# Antibody design against a Haloarcula output domain protein

Target, the halobacterial output domain-containing protein from Haloarcula: MKRPVDPSTPVHIAVKETIAALEDCHPTQLGSLEMVVDGERLDAVLDAPSEELPMLFQYCGYTVSVDDTGTLCVEN

Starting Fv, with the heavy chain (HC) and light chain (LC) each numbered sequentially: VH: QVHLVQSGAEVKKPGASVKVSCKASGYTVTDNPIHWVRQAPGQRLEWMGWIHLGRRAQRYSQKFQDRVTITRDTSASTAYMELSSLRSEDTAVYYCALIDYDSDYNTLSIWGQGTMVTVSS VL: DIVMTQSPDSLAVSLGERATINCKSSQNLSQFSKGIIRLAWYQQKPGQPPKLLFYWASSRASGVPDRFSGSGSGTDFTLTISSLQAEDVAVYYCHQNGDQPYTFGGGTKVEIK

Here is the predicted structure of the unmutated complex.
Amino acid sequence: MKRPVDPSTPVHIAVKETIAALEDCHPTQLGSLEMVVDGERLDAVLDAPSEELPMLFQYCGYTVSVDDTGTLCVEN
Amino acid sequence: QVHLVQSGAEVKKPGASVKVSCKASGYTVTDNPIHWVRQAPGQRLEWMGWIHLGRRAQRYSQKFQDRVTITRDTSASTAYMELSSLRSEDTAVYYCALIDYDSDYNTLSIWGQGTMVTVSS
Amino acid sequence: DIVMTQSPDSLAVSLGERATINCKSSQNLSQFSKGIIRLAWYQQKPGQPPKLLFYWASSRASGVPDRFSGSGSGTDFTLTISSLQAEDVAVYYCHQNGDQPYTFGGGTKVEIK
């Protein structure tokens, strides 16, 4: 699943909302995102140098990436 | 904990401009836009627009885009809302608000105390 | 623009009794699966900023008493206070953040009968 991050939504919230939709559950039922990724670094991802992108991690059994165009990709 | 502190009340004449400040204190992140919302006496809340403190992104409500300018000072963690060509119907409390960064939702939950702007001749 | 319509405009309820507030949106606010409905409820007391009660229609914000509940989907939403307390006297607003401009309902004033 690929989508642009809504500019009005913090990246960590967009990640949880996307995976909650895929899991057909409430975002508060997901495990702690802080256990798998630095939340400050994730939410600053769109300001990161291009050589540090895409940012990539595993969460809730999905491979999550954010690229330098602000596109969120969630795959299992 | 993030707190939003707004500048004090203002009294203006029709045709003037007003500039309201909103300082985010505590934890500050670049990916959390500050929104501006106003409320005229006895009326519903009305969304005006938002700006990121760090990213070059902002959006205006079409109703206000010709008269409102939302700006920021990233180093001061402060957003500003300037409304020009004031009319008596612009008399309202002006709020800034943002999403709780540590939350799981994108709903406005942290609000400034409000700034009363009175426009009278 | 998404129009948010609340009913009633005002509501007088005896202490300890149930208060029911309705909100209708002009468009479907369920853009994702069941956990993500772009509808919020706010409580506002005189001279104070709005206080968030519910997000995603039915999800309770931190510090909101259990007597409050939110429900609904699609275009029809309800805020319920199961046992009204004196501190619940306020104006209540529904709000959509699904599409810009983000819009609020007209409010429901809750008073003690």
């Amino acid at each position: 699943m690929k989508r642009p991050v809504d500019p009005s939504t913090p990246v960590h919230i967009a990640v949880k909302e996307t995976i909650a939709a895929l899991e057909d559950c409430h975002p508060t039922q997901l495990g702690s995102l802080e256990m798998v990724v630095d939340g400050e670094r994730l939410d600053a991802v769109l300001d990161a140098p291009s050589e540090e992108l895409p940012m990539l991690f595993q969460y809730c059994g999905y491979t999550v990436s954010v690229d330098d165009t602000g596109t969120l990709c969630v795959e299992n | 904990q993030v707190h939003l502190v707004q500048s004090g009340a203002e009294v203006k004449k029709p045709g003037a401009s007003v500039k309201v400040s909103c300082k985010a204190s505590g934890y500050t992140v670049t990916d959390n836009p500050i929104h501006w919302v106003r409320q005229a006496p006895g009326q519903r809340l009305e969304w005006m627009g938002w700006i990121h403190l760090g990213r070059r992104a902002q959006r205006y409500s079409q109703k206000f885009q010709d008269r409102v300018t939302i700006t920021r000072d990233t180093s001061a963690s402060t957003a500003y809302m300037e409304l020009s060509s004031l009319r008596s119907e612009d008399t309202a409390v002006y709020y800034c608000a943002l999403i709780d960064y540590d939350s799981d939702y994108n709903t406005l939950s942290i609000w400034g105390q409000g700034t009363m702007v009175t426009v009278s001749s | 623009d998404i129009v948010m319509t609340q009913s009633p405009d005002s509501l007088a309820v005896s202490l300890g009794e149930r208060a029911t507030i309705n909100c209708k949106s002009s468009q479907n606010l369920s853009q994702f699966s069941k956990g993500i409905i772009r509808l919020a409820w706010y409580q506002q007391k005189p001279g104070q900023p709005p206080k968030l009660l519910f997000y995603w229609a039915s999800s309770r914000a931190s510090g909101v008493p259990d007597r409050f509940s939110g429900s609904g989907s699609g275009t029809d939403f309800t805020l319920t206070i199961s046992s009204l307390q004196a501190e619940d006297v306020a104006v209540y607003y529904c709000h959509q953040n699904g599409d810009q401009p983000y819009t609020f309902g007209g409010g429901t004033k809750v008073e003690i009968k």

All structures and binding outcomes here come from prediction, and none has been measured.

## The heavy-chain loops and nearby LC residues

Step 1 is HC D31Y in CDR-H1, which makes predicted binding stronger. The starting design cannot be placed reliably on the target. With the edit, a pose emerges in which Y31 lies against the target's helical D43 and A44 and hydrogen-bonds to D47. Replacing a negative charge with a hydrogen-bond donor plausibly suits this acidic patch. The edit is carried forward.

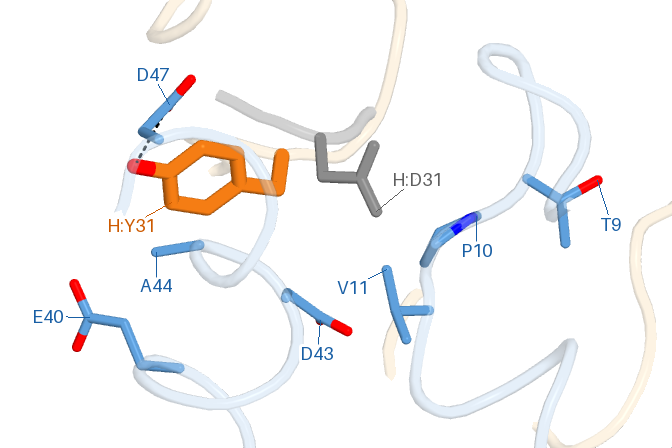
HC D31Y with target D43, A44 and D47, showing the old side chain in gray, the new one in orange and target residues in blue. Each close-up shows one of several predicted models, with close polar atoms joined by dashes; only those that persist from model to model count as bonds in the text.

Step 2 pairs HC Y31N with HC Y101R in CDR-H3. On this prediction, the pair would make binding weaker than in the best design so far. Besides Y31's contacts, it gives up a tyrosine that rests on target P10, H12 and D43 and hydrogen-bonds to the latter two. No reliable pose remains. Either ring may matter, and both are retained.

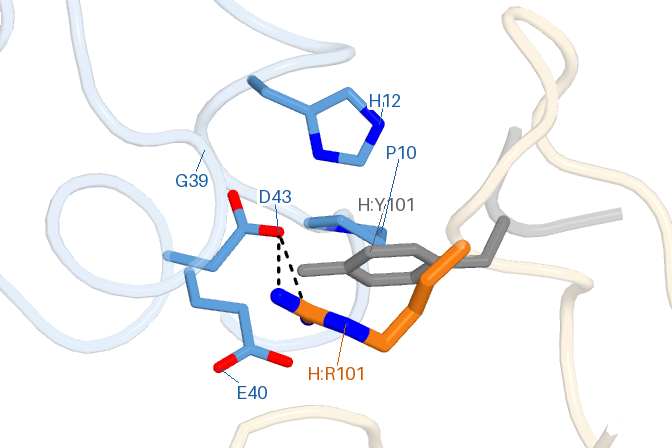
HC Y101R with target P10, H12 and D43.

In step 3, the variant with HC W50L (CDR-H2), LC R38K (CDR-L1) and LC W56E (CDR-L2) loses predicted affinity and is dropped. Before the edits, W50 covers target P7 and S8, R38 forms a salt bridge with E17, and W56 lies against H26 and P27. Afterwards the pose is uncertain. Losing broad rings beside prolines is a likely cost, though the edits cannot be separated.

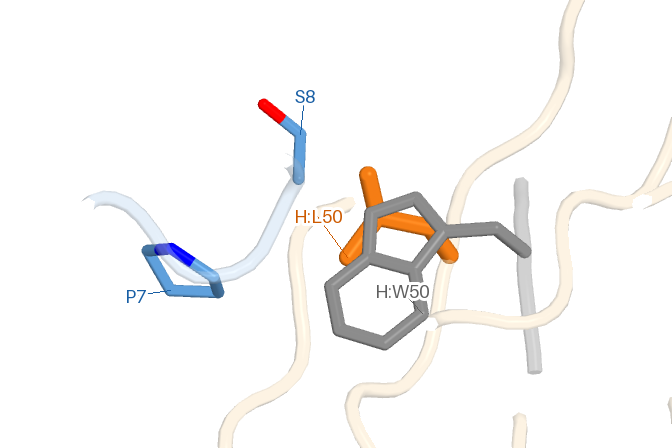
HC W50L with target P7 and S8.

In step 4, once LC S33W is in CDR-L1, affinity is expected to be lower. The serine only grazes target R3 and E17, yet with tryptophan the antibody has no dependable placement. There may be too little room for so large a ring, and serine stays.

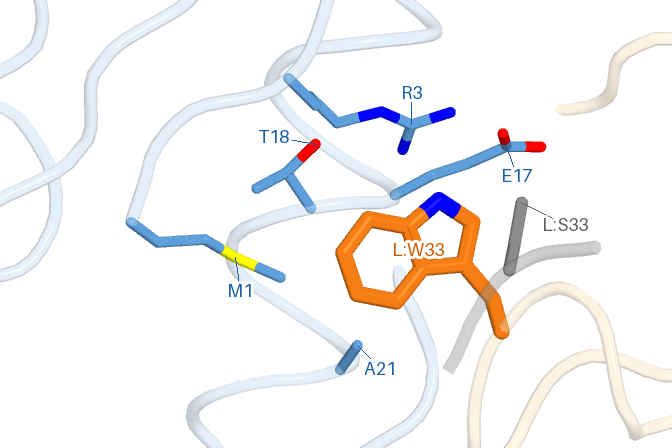
LC S33W with target R3, E17 and A21.

Step 5, HC N106G in CDR-H3, is predicted to be harmful to binding. The asparagine touches and hydrogen-bonds to target T9, while the glycine variant finds no settled pose. Glycine removes the amide and may also loosen the loop, so N106 is kept.

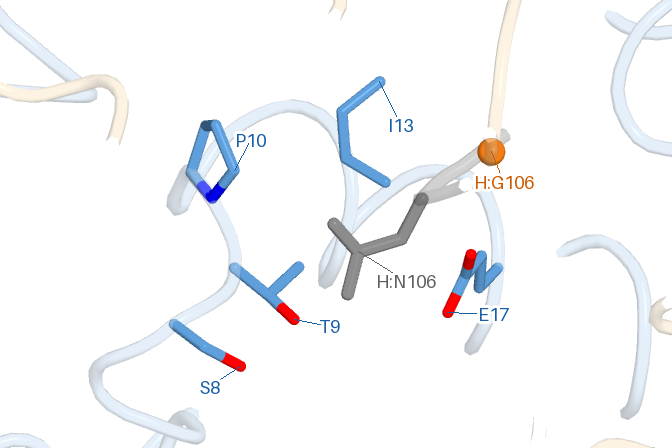
HC N106G with target T9, P10 and E17.

## CDR-L1 and CDR-L3

Step 6 combines LC G35T in CDR-L1 with LC Q100Y in CDR-L3, making modelled binding stronger. G35 has no consistent contact, whereas threonine meets the target loop at C25 and H26. Q100 only brushes target S8, while the longer tyrosine hydrogen-bonds to D6 and S8. LC F32 also gains contact with target A21. Added reach at either site could explain the gain, and both edits are carried forward.

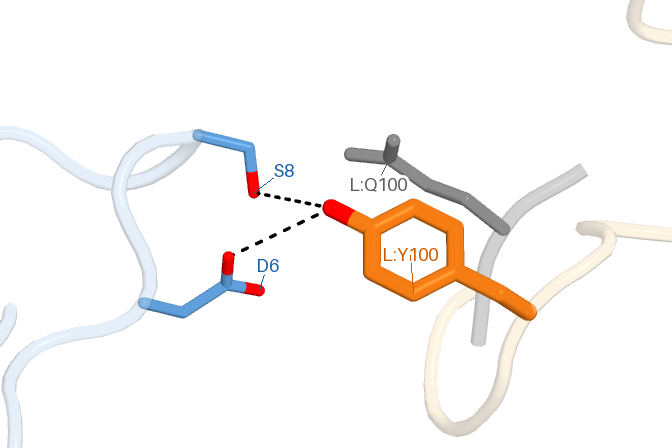
LC Q100Y with target D6 and S8.

Step 7 makes LC F32Y, S33T and T35D in CDR-L1. On this prediction, binding would be about the same. Y32 keeps target R3 but trades A21 for M1 and P4, and T33 adds M1 to its contact with A21. D35 leaves C25 and H26 for A21, close to the like charge of target D24. LC I36 shifts from P27 toward A21, while HC Y31 loses its bond to D47 and HC Y101 its packing against D43. Gains and losses may cancel, and the edits are not kept.

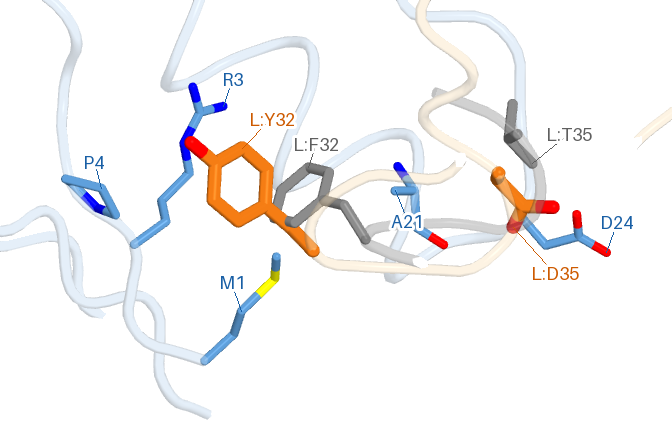
LC F32Y and T35D with target M1, R3, P4, A21 and D24, the old binder overlaid on the new pose.

In step 8, the LC R38S variant roughly keeps its predicted affinity. Serine loses the salt bridge to target E17 and makes no lasting contact, while LC K34 comes to touch target D24. The bridge thus appears dispensable here, although the best design so far retains R38.

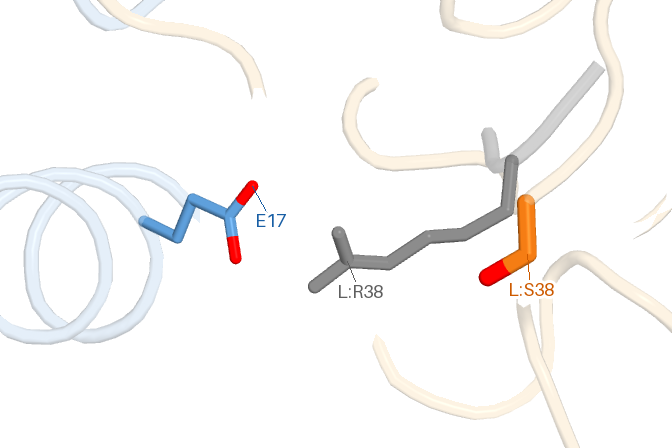
LC R38S with target E17.

In step 9, once LC Y100R is in the sequence, expected affinity is essentially unchanged. A salt bridge to target D6 replaces the tyrosine's hydrogen bonds to D6 and S8. Either long, hydrogen-donating side chain seems to serve this loop, and tyrosine stays.

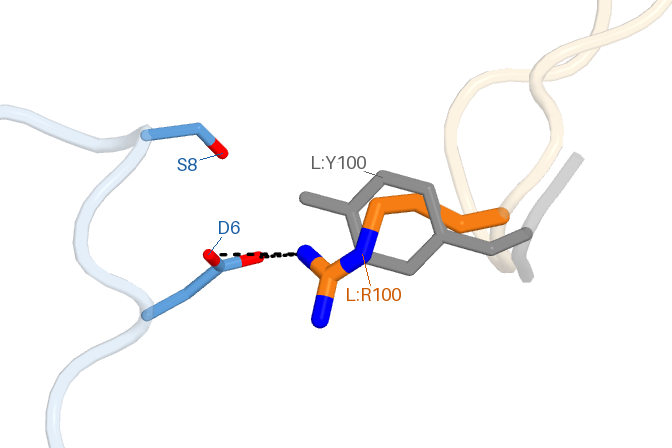
LC Y100R with target D6 and S8.

## CDR-H3

Step 10, HC I99M, is computed to be harmful to binding. Methionine keeps isoleucine's contact with target P10 and also reaches I13. However, HC Y31 loses its bond to D47, HC Y101 its backbone hydrogen bond with H12, and HC D104 its packing against K16. The longer chain may nudge the heavy chain out of position, and the edit is discarded.

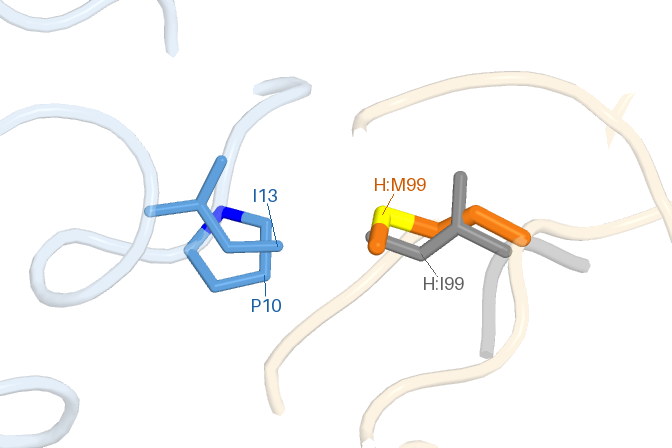
HC I99M with target P10 and I13.

Step 11, HC D104E, makes little difference to predicted binding. Aspartate sits against target K16 and P27 and forms a salt bridge with K16, while the longer glutamate touches T28 instead. This bridge also seems optional, but D104 remains.

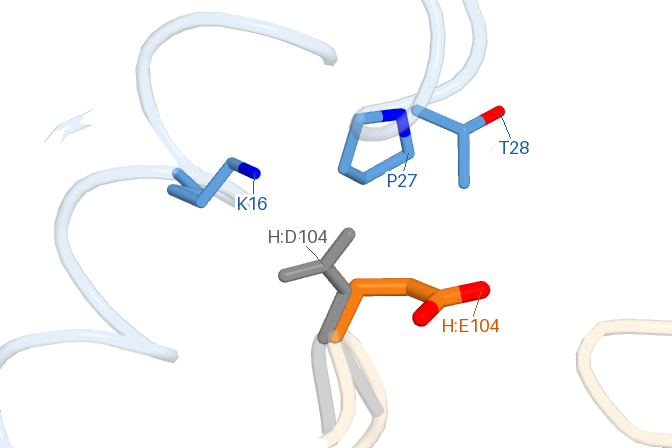
HC D104E with target K16, P27 and T28.

## Around target E17 and D47

Step 12 is LC I36V in CDR-L1, which on this prediction would make binding stronger. Valine touches target E17 and P27 just as isoleucine does. The changes are nearby: LC T35 now hydrogen-bonds to the backbone of target C25, and LC W56 reaches T28. The smaller side chain probably lets the loop settle closer. The edit is carried forward.

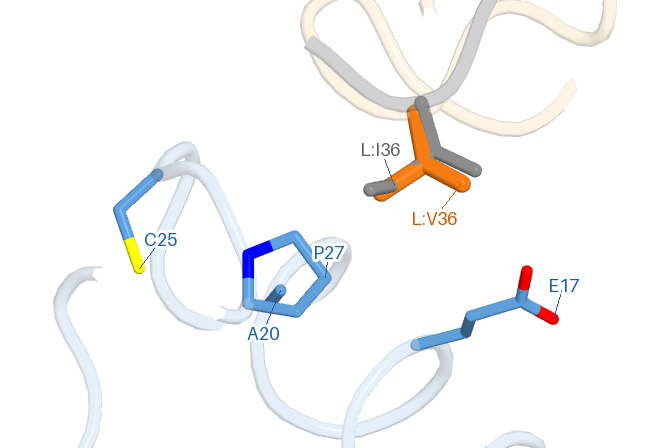
LC I36V with target E17, A20, C25 and P27.

In step 13, the variant with HC N32H (CDR-H1), HC S103T (CDR-H3) and LC F32L (CDR-L1) gains predicted affinity. HC position 32 has no stable contact before or after. T103 makes a backbone hydrogen bond with target H12, where serine only skims H12 and I13. L32 keeps target R3 and A21 and adds E17.

Elsewhere, HC R55 meets target D47, HC N106 hydrogen-bonds to E17 and LC V36 reaches A20, while HC Y101 lets go of H12 and loses its bond to D43. A closer fit along the target's E17 helix may be responsible, but no single edit can be credited. All three are kept.

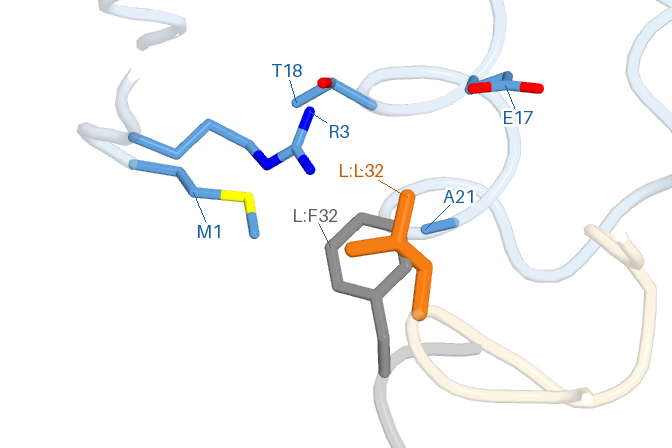
LC F32L with target R3, E17 and A21.

In step 14, once LC Q31Y is in CDR-L1, expected affinity is much lower. Glutamine has no regular contact, whereas tyrosine leans on target R3 and hydrogen-bonds to it. HC N106 switches from target E17 to T9, and LC S59 bonds to H26, but HC Y101 loses P10 and LC V36 loses A20. Engaging R3 may pull the antibody off a better fit, though the contacts hardly explain so large a drop. Q31 stays.

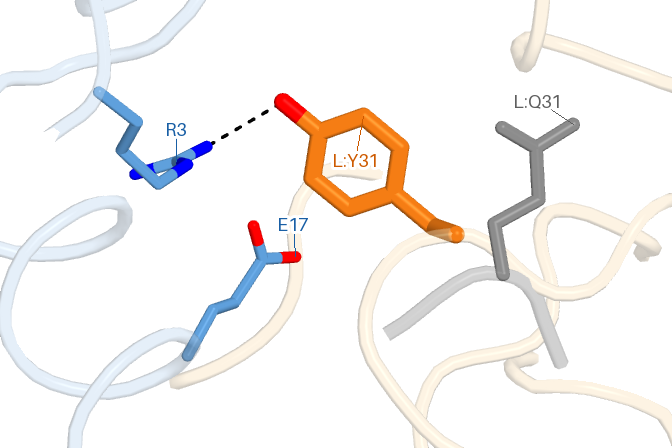
LC Q31Y with target R3 and E17.

Step 15, HC T30R (CDR-H1) with HC D102R (CDR-H3), is predicted to be of little consequence for binding. R30 forms a salt bridge with target D47, which threonine scarcely reaches, and position 102 has no steady partner either way. HC H32 gains target D43 and LC R38 gains T9, but HC R55 loses D47 and HC Y101 loses P10 and D43. The new bridge may simply displace existing contacts, and the pair is not kept.

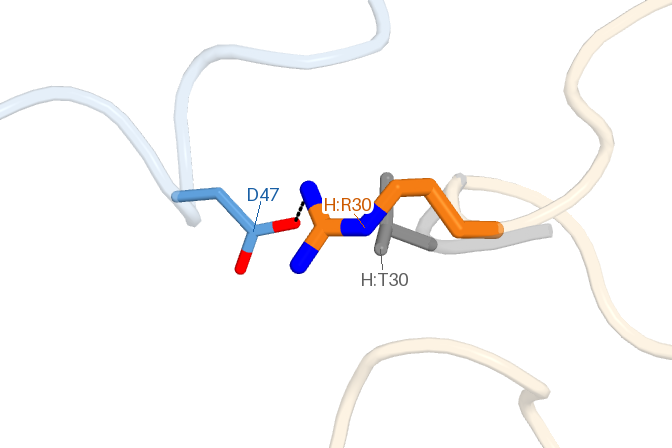
HC T30R with target D47.

## The whole interface

The best design overall comes from step 13 and carries HC D31Y, N32H and S103T with LC F32L, G35T, I36V and Q100Y. It has a confidently modelled interface and is predicted to bind far better than the start.

Final sequence: VH: QVHLVQSGAEVKKPGASVKVSCKASGYTVTYHPIHWVRQAPGQRLEWMGWIHLGRRAQRYSQKFQDRVTITRDTSASTAYMELSSLRSEDTAVYYCALIDYDTDYNTLSIWGQGTMVTVSS VL: DIVMTQSPDSLAVSLGERATINCKSSQNLSQLSKTVIRLAWYQQKPGQPPKLLFYWASSRASGVPDRFSGSGSGTDFTLTISSLQAEDVAVYYCHQNGDYPYTFGGGTKVEIK

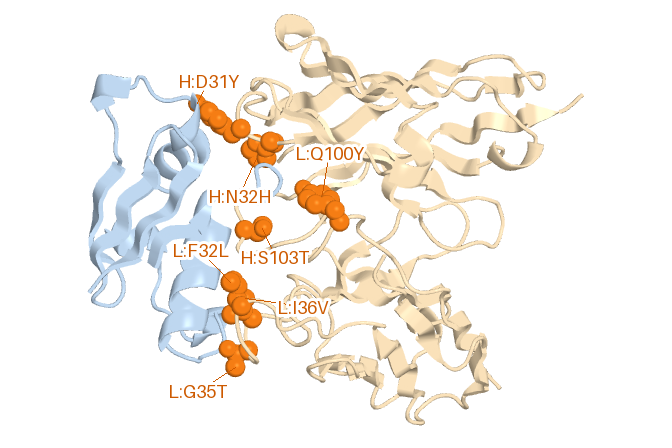
The final complex, with the target in pale blue, the binder in pale orange and side chains that differ from the start as orange spheres.

On the heavy chain, the predictions favor tyrosine at 31 against target A44 and D47, and isoleucine over methionine at 99 against P10. They favor keeping the amide of N106, which ends up bonded to E17. T103 meets target H12 through a backbone hydrogen bond, and R55 rests on L46 and D47. The rings of HC W50, HC Y101 and LC W56 cover target P7, P10 and P27 respectively and look worth preserving, though each was replaced only alongside other edits.

On the light chain, the predictions favor modest side chains in CDR-L1: L32, S33 and V36 along the target helix from E17 to A21, and T35 at C25. Position 100 accepts tyrosine or arginine facing target D6, with LC Y102 bonding to S8 nearby.

The predictions argue against bulky aromatics at LC 31 and 33 and against glycine at HC 106. Although the site is acidic, steps that add or remove salt bridges barely change predicted binding, so fit appears to matter more than extra charge.